The target is a rhodanese-like domain-containing protein from Butyricicoccus: MQIYRKTTQQMMADTRDKLILDLRKNREFRLGTIPGAVHIYWEDLQNQMQELPKDKPIYMMCYTGETSDEFAQWMQEHGWEAYSIEDGYRGFYRWQITQE

The starting antibody Fv, numbered sequentially along each chain: VH: EVQLVESGAEVKKPGASVKVSCKASGYTSPADYIHWVRQAPGQRLEWMGWISIGTRRTKYSQKFQDRVTITRDTSASTAYMELSSLRSEDTAIYYCARGTRKDDENTGGSYVGPPEYWGQGTLVTVSS VL: QSALTQPASVSGSPGQSITISCTGTSSDVGSHNYVSWFQQHPGKAPKLMLYDVSKRPSGVSSRFSGSKSGNTASLTISGLQAEDEADYYCSSTTSSNIQVFGGGTKLTVL

Predicted starting complex, target first:
């Protein structure tokens, strides 16, 4: 459980080549996301996980972190280095405020 | 399509435990939940708890939390509900049912959705 | 007890409309649109008829509709048919993601 969760700060500190996924609906993605994030709505991710790389870290964000927790833990059990961003977009927004 | 098949009927004595299995066909989504709901003869539905397929986290009804354990196997094809310290009032049909996480269009968050696909039910009879 | 309140029984004639109420509190029915309705025929498992107050799963007739006002949700069945005779349960999901069921309503078609 805990090994698949990272804070926004921990994700930003990870300097490796990483993939950031925004799992929210397209409308939310267009209104603002984590810089560099790729959009894949979580319902589509269910069918597309097998296409994701297993050789680099994958950080997943949803609005509150609950949906990304489910995918991150499942993916770690199945051979991906996958993380859920703690508190989702709300956590990113809180971190972003501290940078200004 | 999803089908849920539960294990067969059980007859138990007071004080024993029962473990009911629920095997799903044709799905593996981490966003799914398996609910357990019971119904005593002629009575209403009672929600007992759920397990997240993705995280294995559980949530239990306050009524059952001291006696119920819900688990799943590694493949996530089978969930289990174990009820301990059985009493005669635990005589009921025990259903498993699959739900999924639902988006909340108003808040941007999500919630654990209702039981959508139900197993056939397992009769557990507790008699002395 | 956190059960939602439903009438014990309702009845209607073929072709009529009937409405079943489901009253909860501000912490369940009143706090979110997480209300579902289930139909249960004797000896069978429940079937989900509505979720999110008014959304129908695939395969559910448009004769089944739902609404909510305050702490009360309603299921309306129009064009009543003999096969609609069954028990009907509402449920709500709380902010803590627990399910709360109503006591059930027996619908008789006369």
């Amino acid at each position: 459980m805990q090994i698949y969760r990272k804070t926004t700060q921990q994700m930003m500190a990870d300097t490796r080549d990483k993939l950031i996924l925004d799992l929210r609906k397209n409308r939310e993605f267009r209104l603002g996301t984590i810089p560099g994030a790729v959009h894949i709505y979580w319902e589509d991710l269910q069918n597309q996980m097998q296409e994701l790389p297993k050789d680099k870290p994958i950080y997943m964000m949803c609005y509150t972190g609950e949906t990304s927790d489910e995918f991150a833990q499942w993916m770690q059990e199945h051979g991906w280095e996958a993380y859920s961003i703690e508190d989702g977009y709300r956590g990113f927004y809180r971190w972003q405020i501290t940078q200004e | 399509e999803v089908q849920l098949v539960e294990s067969g009927a059980e007859v138990k004595k007071p004080g024993a435990s029962v473990k009911v299995s629920c095997k799903a066909s044709g799905y593996t989504s981490p966003a799914d939940y398996i609910h357990w709901v019971r119904q005593a003869p002629g009575q209403r539905l009672e929600w007992m708890g759920w397990i997240s397929i993705g995280t294995r986290r559980t949530k239990y009804s306050q009524k059952f939390q001291d006696r119920v354990t819900i688990t799943r196997d590694t493949s996530a094809s089978t969930a289990y509900m174990e009820l301990s310290s059985l009493r005669s009032e635990d005589t009921a049909i025990y259903y498993c049912a699959r739900g999924t996480r639902k988006d909340d269009e108003n808040t941007g968050g999500s919630y654990v959705g209702p039981p959508e696909y139900w197993g056939q039910g397992t009769l557990v009879t507790v008699s002395s | 007890q956190s059960a939602l309140t439903q009438p014990a029984s309702v009845s209607g004639s073929p072709g009529q409309s009937i409405t079943i109420s489901c009253t909860g509190t501000s912490s369940d029915v009143g706090s979110h649109n997480y209300v579902s309705w289930f139909q249960q025929h004797p000896g069978k498992a429940p079937k989900l008829m509505l979720y999110d107050v008014s959304k129908r799963p695939s395969g559910v007739s448009s004769r089944f509709s739902g609404s909510k006002s305050g702490n009360t949700a309603s299921l309306t069945i129009s064009g009543l048919q003999a096969e609609d005779e069954a028990d009907y349960y509402c449920s709500s999901t709380t902010s803590s993601n627990i399910q709360v069921f109503g006591g059930g309503t027996k619908l008789t078609v006369l």

All structures and outcomes here come from computed predictions of the interface, and no affinity is measured.

## Candidate 1: VH position 108

VH G108R, in CDR-H3, is predicted to improve binding and becomes the reference. The glycine only grazes target E28 and Y63, whereas arginine rests against both and hydrogen-bonds to Y63. Its long, polar side chain probably reaches surface that glycine leaves unused.

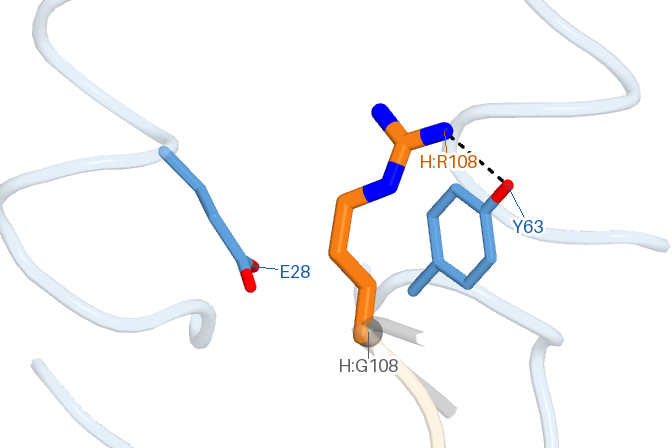
VH G108R is shown with the old residue in gray, the new one in orange, and target E28 and Y63 in blue. Only one of the repeated predictions is pictured each time, with dashes for its possible hydrogen bonds; the discussion ignores those that don't recur across predictions.

## Candidate 2: VH position 52

For VH S52K, in CDR-H2, the predicted effect is strongly negative. Lysine turns a faint contact with target E70 into a salt bridge, but VH P30 and Y33 lose their contacts with that glutamate, including the Y33 hydrogen bond. The longer side chain may displace these neighbors.

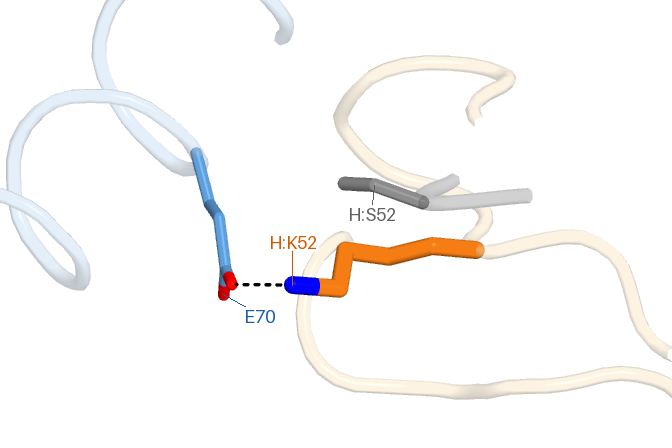
VH S52K is shown beside target E70.

## Candidate 3: VH position 101

VH R101Y, in CDR-H3, is predicted to impair binding. Arginine forms salt bridges with target E66 and E70, while tyrosine lies against W42 and E70. Aromatic packing apparently cannot replace a positive charge on this acidic patch.

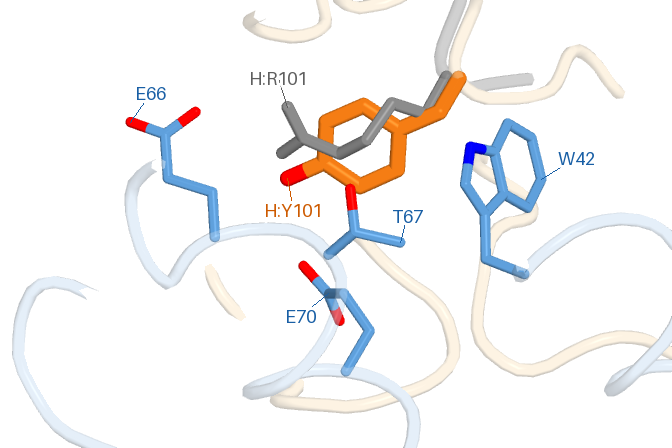
VH R101Y is shown with target W42, E66, T67 and E70.

## Candidate 4: VH position 31

The CDR-H1 mutation VH A31S has a negative predicted effect. Serine keeps alanine's contact with target W42 and adds a hydrogen bond to Q46, so the contacts alone do not explain the result. A hydroxyl may be costly to bury beside tryptophan.

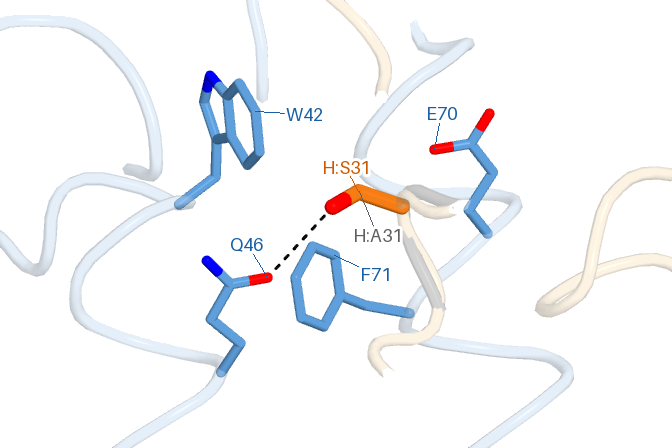
VH A31S is shown among target W42, Q46, E70 and F71.

## Candidate 5: VH position 54

VH G54L, in CDR-H2, is predicted to impair binding severely. Glycine sits just within reach of target E70, Q73 and W74, and leucine may not fit against this helix. The variant cannot be placed reliably, so that explanation is tentative.

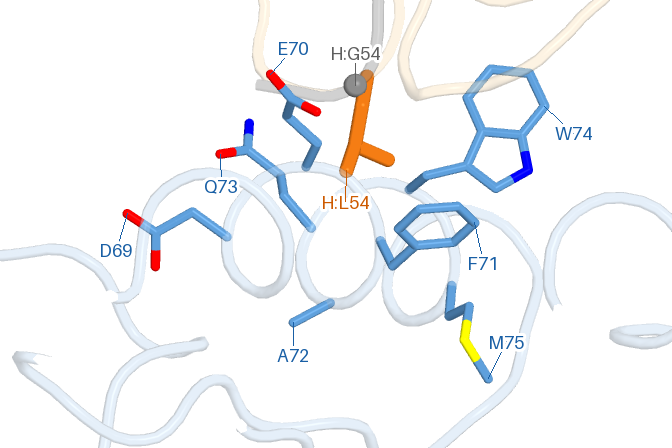
VH G54L is laid onto the reference pose beside target E70, Q73 and W74.

## Candidate 6: CDR-H1 and CDR-H2

Together, VH Y27D, S29Y, S52D and I53F have a strongly negative predicted effect. VH positions 27 and 29 lose their hydrogen bonds to target Q46, and phenylalanine keeps little of isoleucine's contact with target W74. VH D52 also puts a negative charge near target E70. Any of these could contribute.

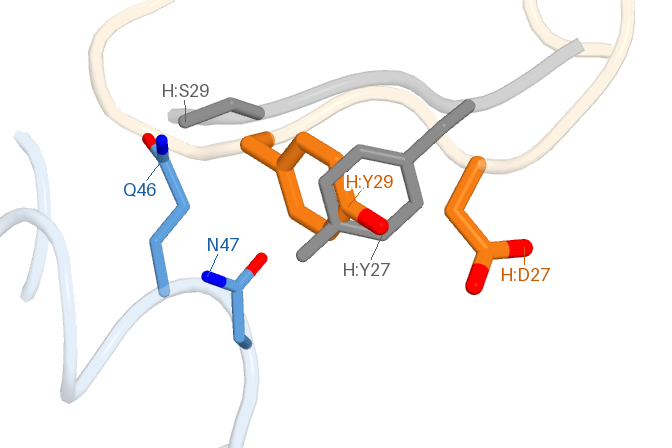
VH S29Y and Y27D are shown with target Q46 and N47.

## Candidate 7: VH position 30

VH P30Y, in CDR-H1, is predicted to impair binding greatly. Proline nestles among target M49, E70, F71 and W74, a largely hydrophobic site. Tyrosine is plausibly too large for it, although the variant's pose is too uncertain to assign contacts.

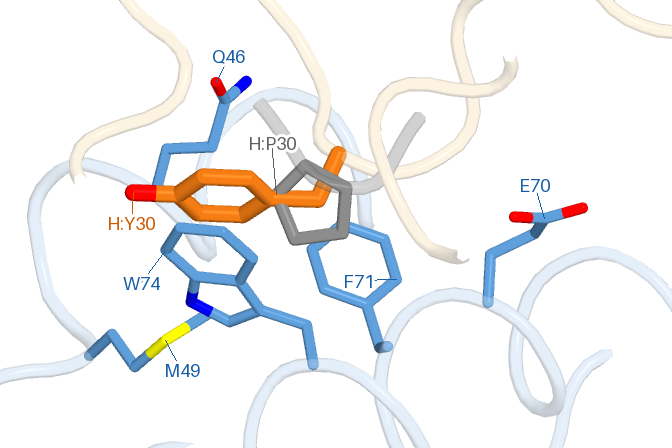
VH P30Y is shown with target M49, E70, F71 and W74.

## Candidate 8: VH position 55

With VH T55S, in CDR-H2, the predicted effect is positive, and the mutation joins G108R in the reference. Threonine leans on target D69 and E70 and makes a backbone hydrogen bond to Q73. Serine instead rests on Q73 and hydrogen-bonds to E70 through both backbone and side chain, while VH S52 also gains a bond to E70. Removing the methyl group may let the loop settle around the carboxylate, outweighing some lost CDR-H1 contacts.

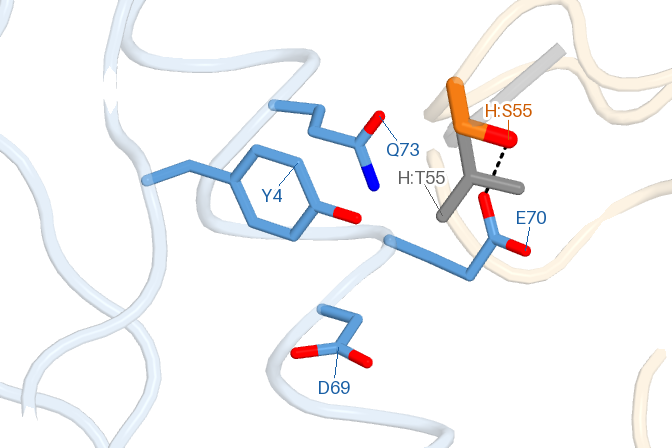
VH T55S is shown near target D69, E70 and Q73.

## Candidate 9: VL position 99

VL Q99H, in CDR-L3, is predicted to leave binding essentially unchanged and is not kept. Neither side chain makes a lasting contact with the target.

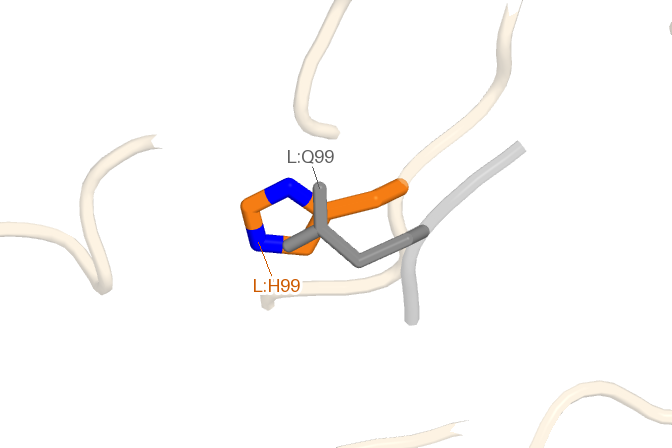
VL Q99H is shown with no target residue near enough to draw.

## Candidate 10: CDR-H1 and CDR-H3

The combination of VH T28I, A31I, D32N and E105D is predicted to improve binding, and all four enter the reference. VH I31 extends alanine's packing from target W42 to Q46 and F71, and VH D105 forms a salt bridge with target K25, which glutamate only brushes. VH N32 skims target Q46, while VH position 28 has no stable contact before or after. The added packing and charge pairing are plausible causes, but neither is tested alone.

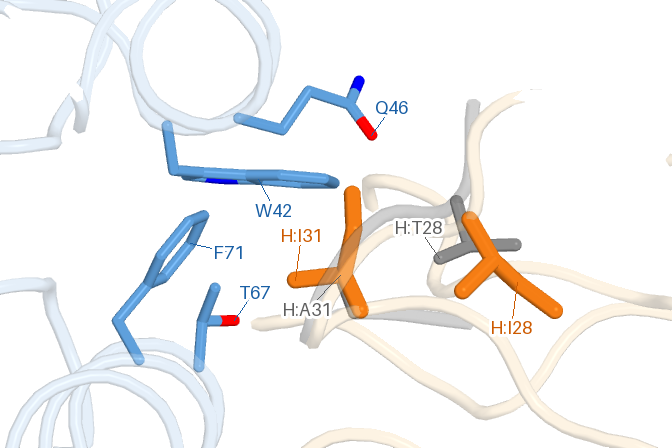
VH A31I and T28I are shown with target W42, Q46, T67 and F71.

## Candidate 11: CDR-H2 and CDR-H3

VH S52K, G54Q, T107I and R108L jointly have a strongly negative predicted effect. VH K52 trades serine's bond to target E70 for a salt bridge with E66, and VH Q54 lies along the helix and bonds to target E77. However, the pose shifts, VH S55 loses its bonds to target E70, and VH positions 107 and 108 leave target Y63. The new contacts seem to come at the expense of established ones.

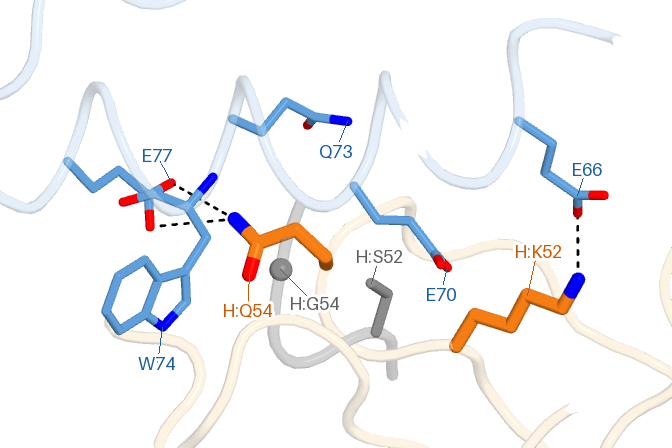
VH G54Q and S52K are shown with target E66, E70, Q73, W74 and E77.

## Candidate 12: VH positions 27, 56, 101 and 109

Combining VH Y27G, R56Q, R101Y and G109N is predicted to impair binding sharply. Replacing the arginines removes their salt bridges to target E77 and E66, and VH G27 gives up the bond to the target Q46 backbone. VH position 109 stays marginal. New salt bridges from VH R57 and R108 apparently do not compensate.

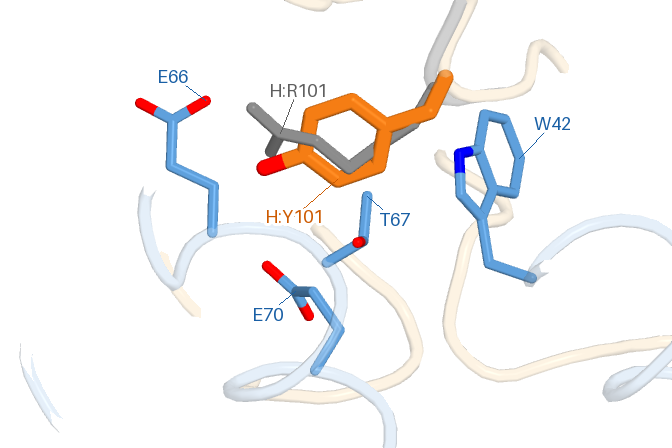
VH R101Y is shown among target W42, E66, T67 and E70.

## Candidate 13: VH positions 54, 56, 103 and 109

For VH G54M, R56H, D103L and G109I, the predicted effect is large and negative. Methionine adds packing against target E70, F71 and W74, but VH H56 and I109 have no lasting contacts, which costs a salt bridge to target E77. VH L103 touches target K25 and Y63 without aspartate's salt bridge to K25 or hydrogen bond to Y41. Nonpolar bulk seems a poor exchange for these polar pairings.

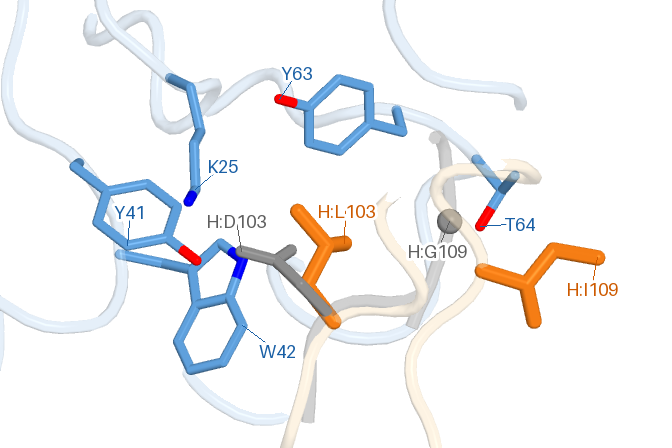
VH D103L and G109I are shown with target K25, Y41, W42, Y63 and T64.

## Candidate 14: VH positions 30, 33, 56 and 107

VH P30Y, Y33S, R56G and T107E together are predicted to impair binding severely. They replace residues that engage target M49, F71, W74, E70 and E77, and no dependable pose emerges. P30Y is highly unfavorable alone and could be enough to account for this.

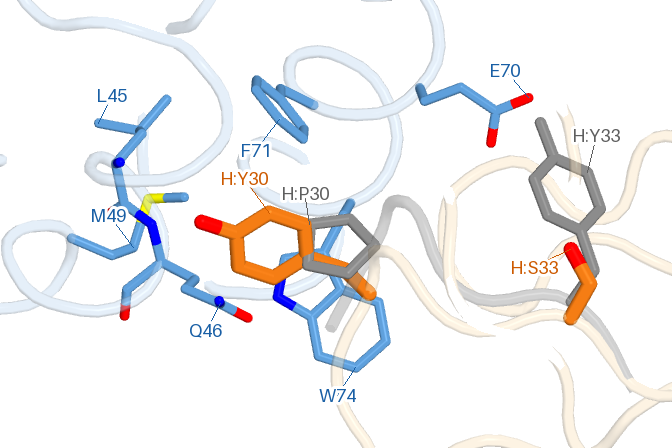
VH P30Y and Y33S are shown with target M49, E70, F71 and W74.

## Candidate 15: VH positions 27, 52, 56 and 103

With VH Y27G, S52T, R56T and D103V, the predicted effect is negative. VH T52 preserves the hydrogen bond to target E70, but the other mutations give up polar contacts with target Q46, E77, K25 and Y41. Those losses are the likelier cause, though their shares cannot be separated.

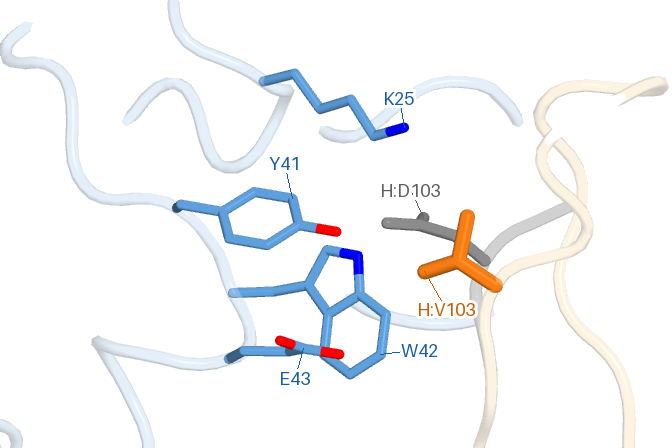
VH D103V is shown with target K25, Y41, W42 and E43.

## The resulting design

Candidate 10 is the best overall and is predicted to improve binding greatly over the start. It carries VH T28I, A31I, D32N, T55S, E105D and G108R.

Its sequence is: VH: EVQLVESGAEVKKPGASVKVSCKASGYISPINYIHWVRQAPGQRLEWMGWISIGSRRTKYSQKFQDRVTITRDTSASTAYMELSSLRSEDTAIYYCARGTRKDDDNTRGSYVGPPEYWGQGTLVTVSS VL: QSALTQPASVSGSPGQSITISCTGTSSDVGSHNYVSWFQQHPGKAPKLMLYDVSKRPSGVSSRFSGSKSGNTASLTISGLQAEDEADYYCSSTTSSNIQVFGGGTKLTVL

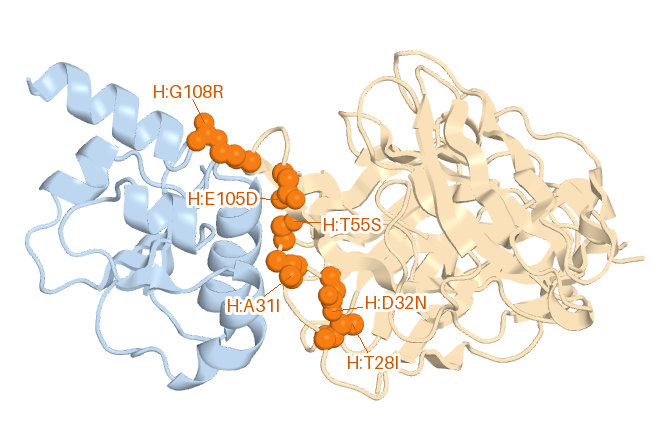
The whole complex is shown with the target in pale blue, the binder in pale orange and the mutated side chains as orange spheres.

## What the predictions favor

VH carries the modelled interface. On the hydrophobic patch of target W42, M49, F71 and W74, the predictions favor aliphatic side chains: VH P30, I31 and I53. Beside them, VH Y27 and S29 hydrogen-bond to target Q46.

The acidic helix suits hydroxyl groups around target E70, from VH Y33, S52 and S55. Arginines flank these, with VH R101 at target E66, and VH R56 and framework R72 at target E77. In CDR-H3, acidic VH D103 and D105 complement target K25, and VH R108 reaches target E28 and Y63. Of the retained mutations, only G108R and T55S are supported individually.

The predictions argue against bulk at VH P30 and G54, serine at VH position 31, and charge at VH position 52, even when it adds a salt bridge. They also favor keeping VH R101 and, on evidence from combined mutations only, VH Y27, R56 and D103.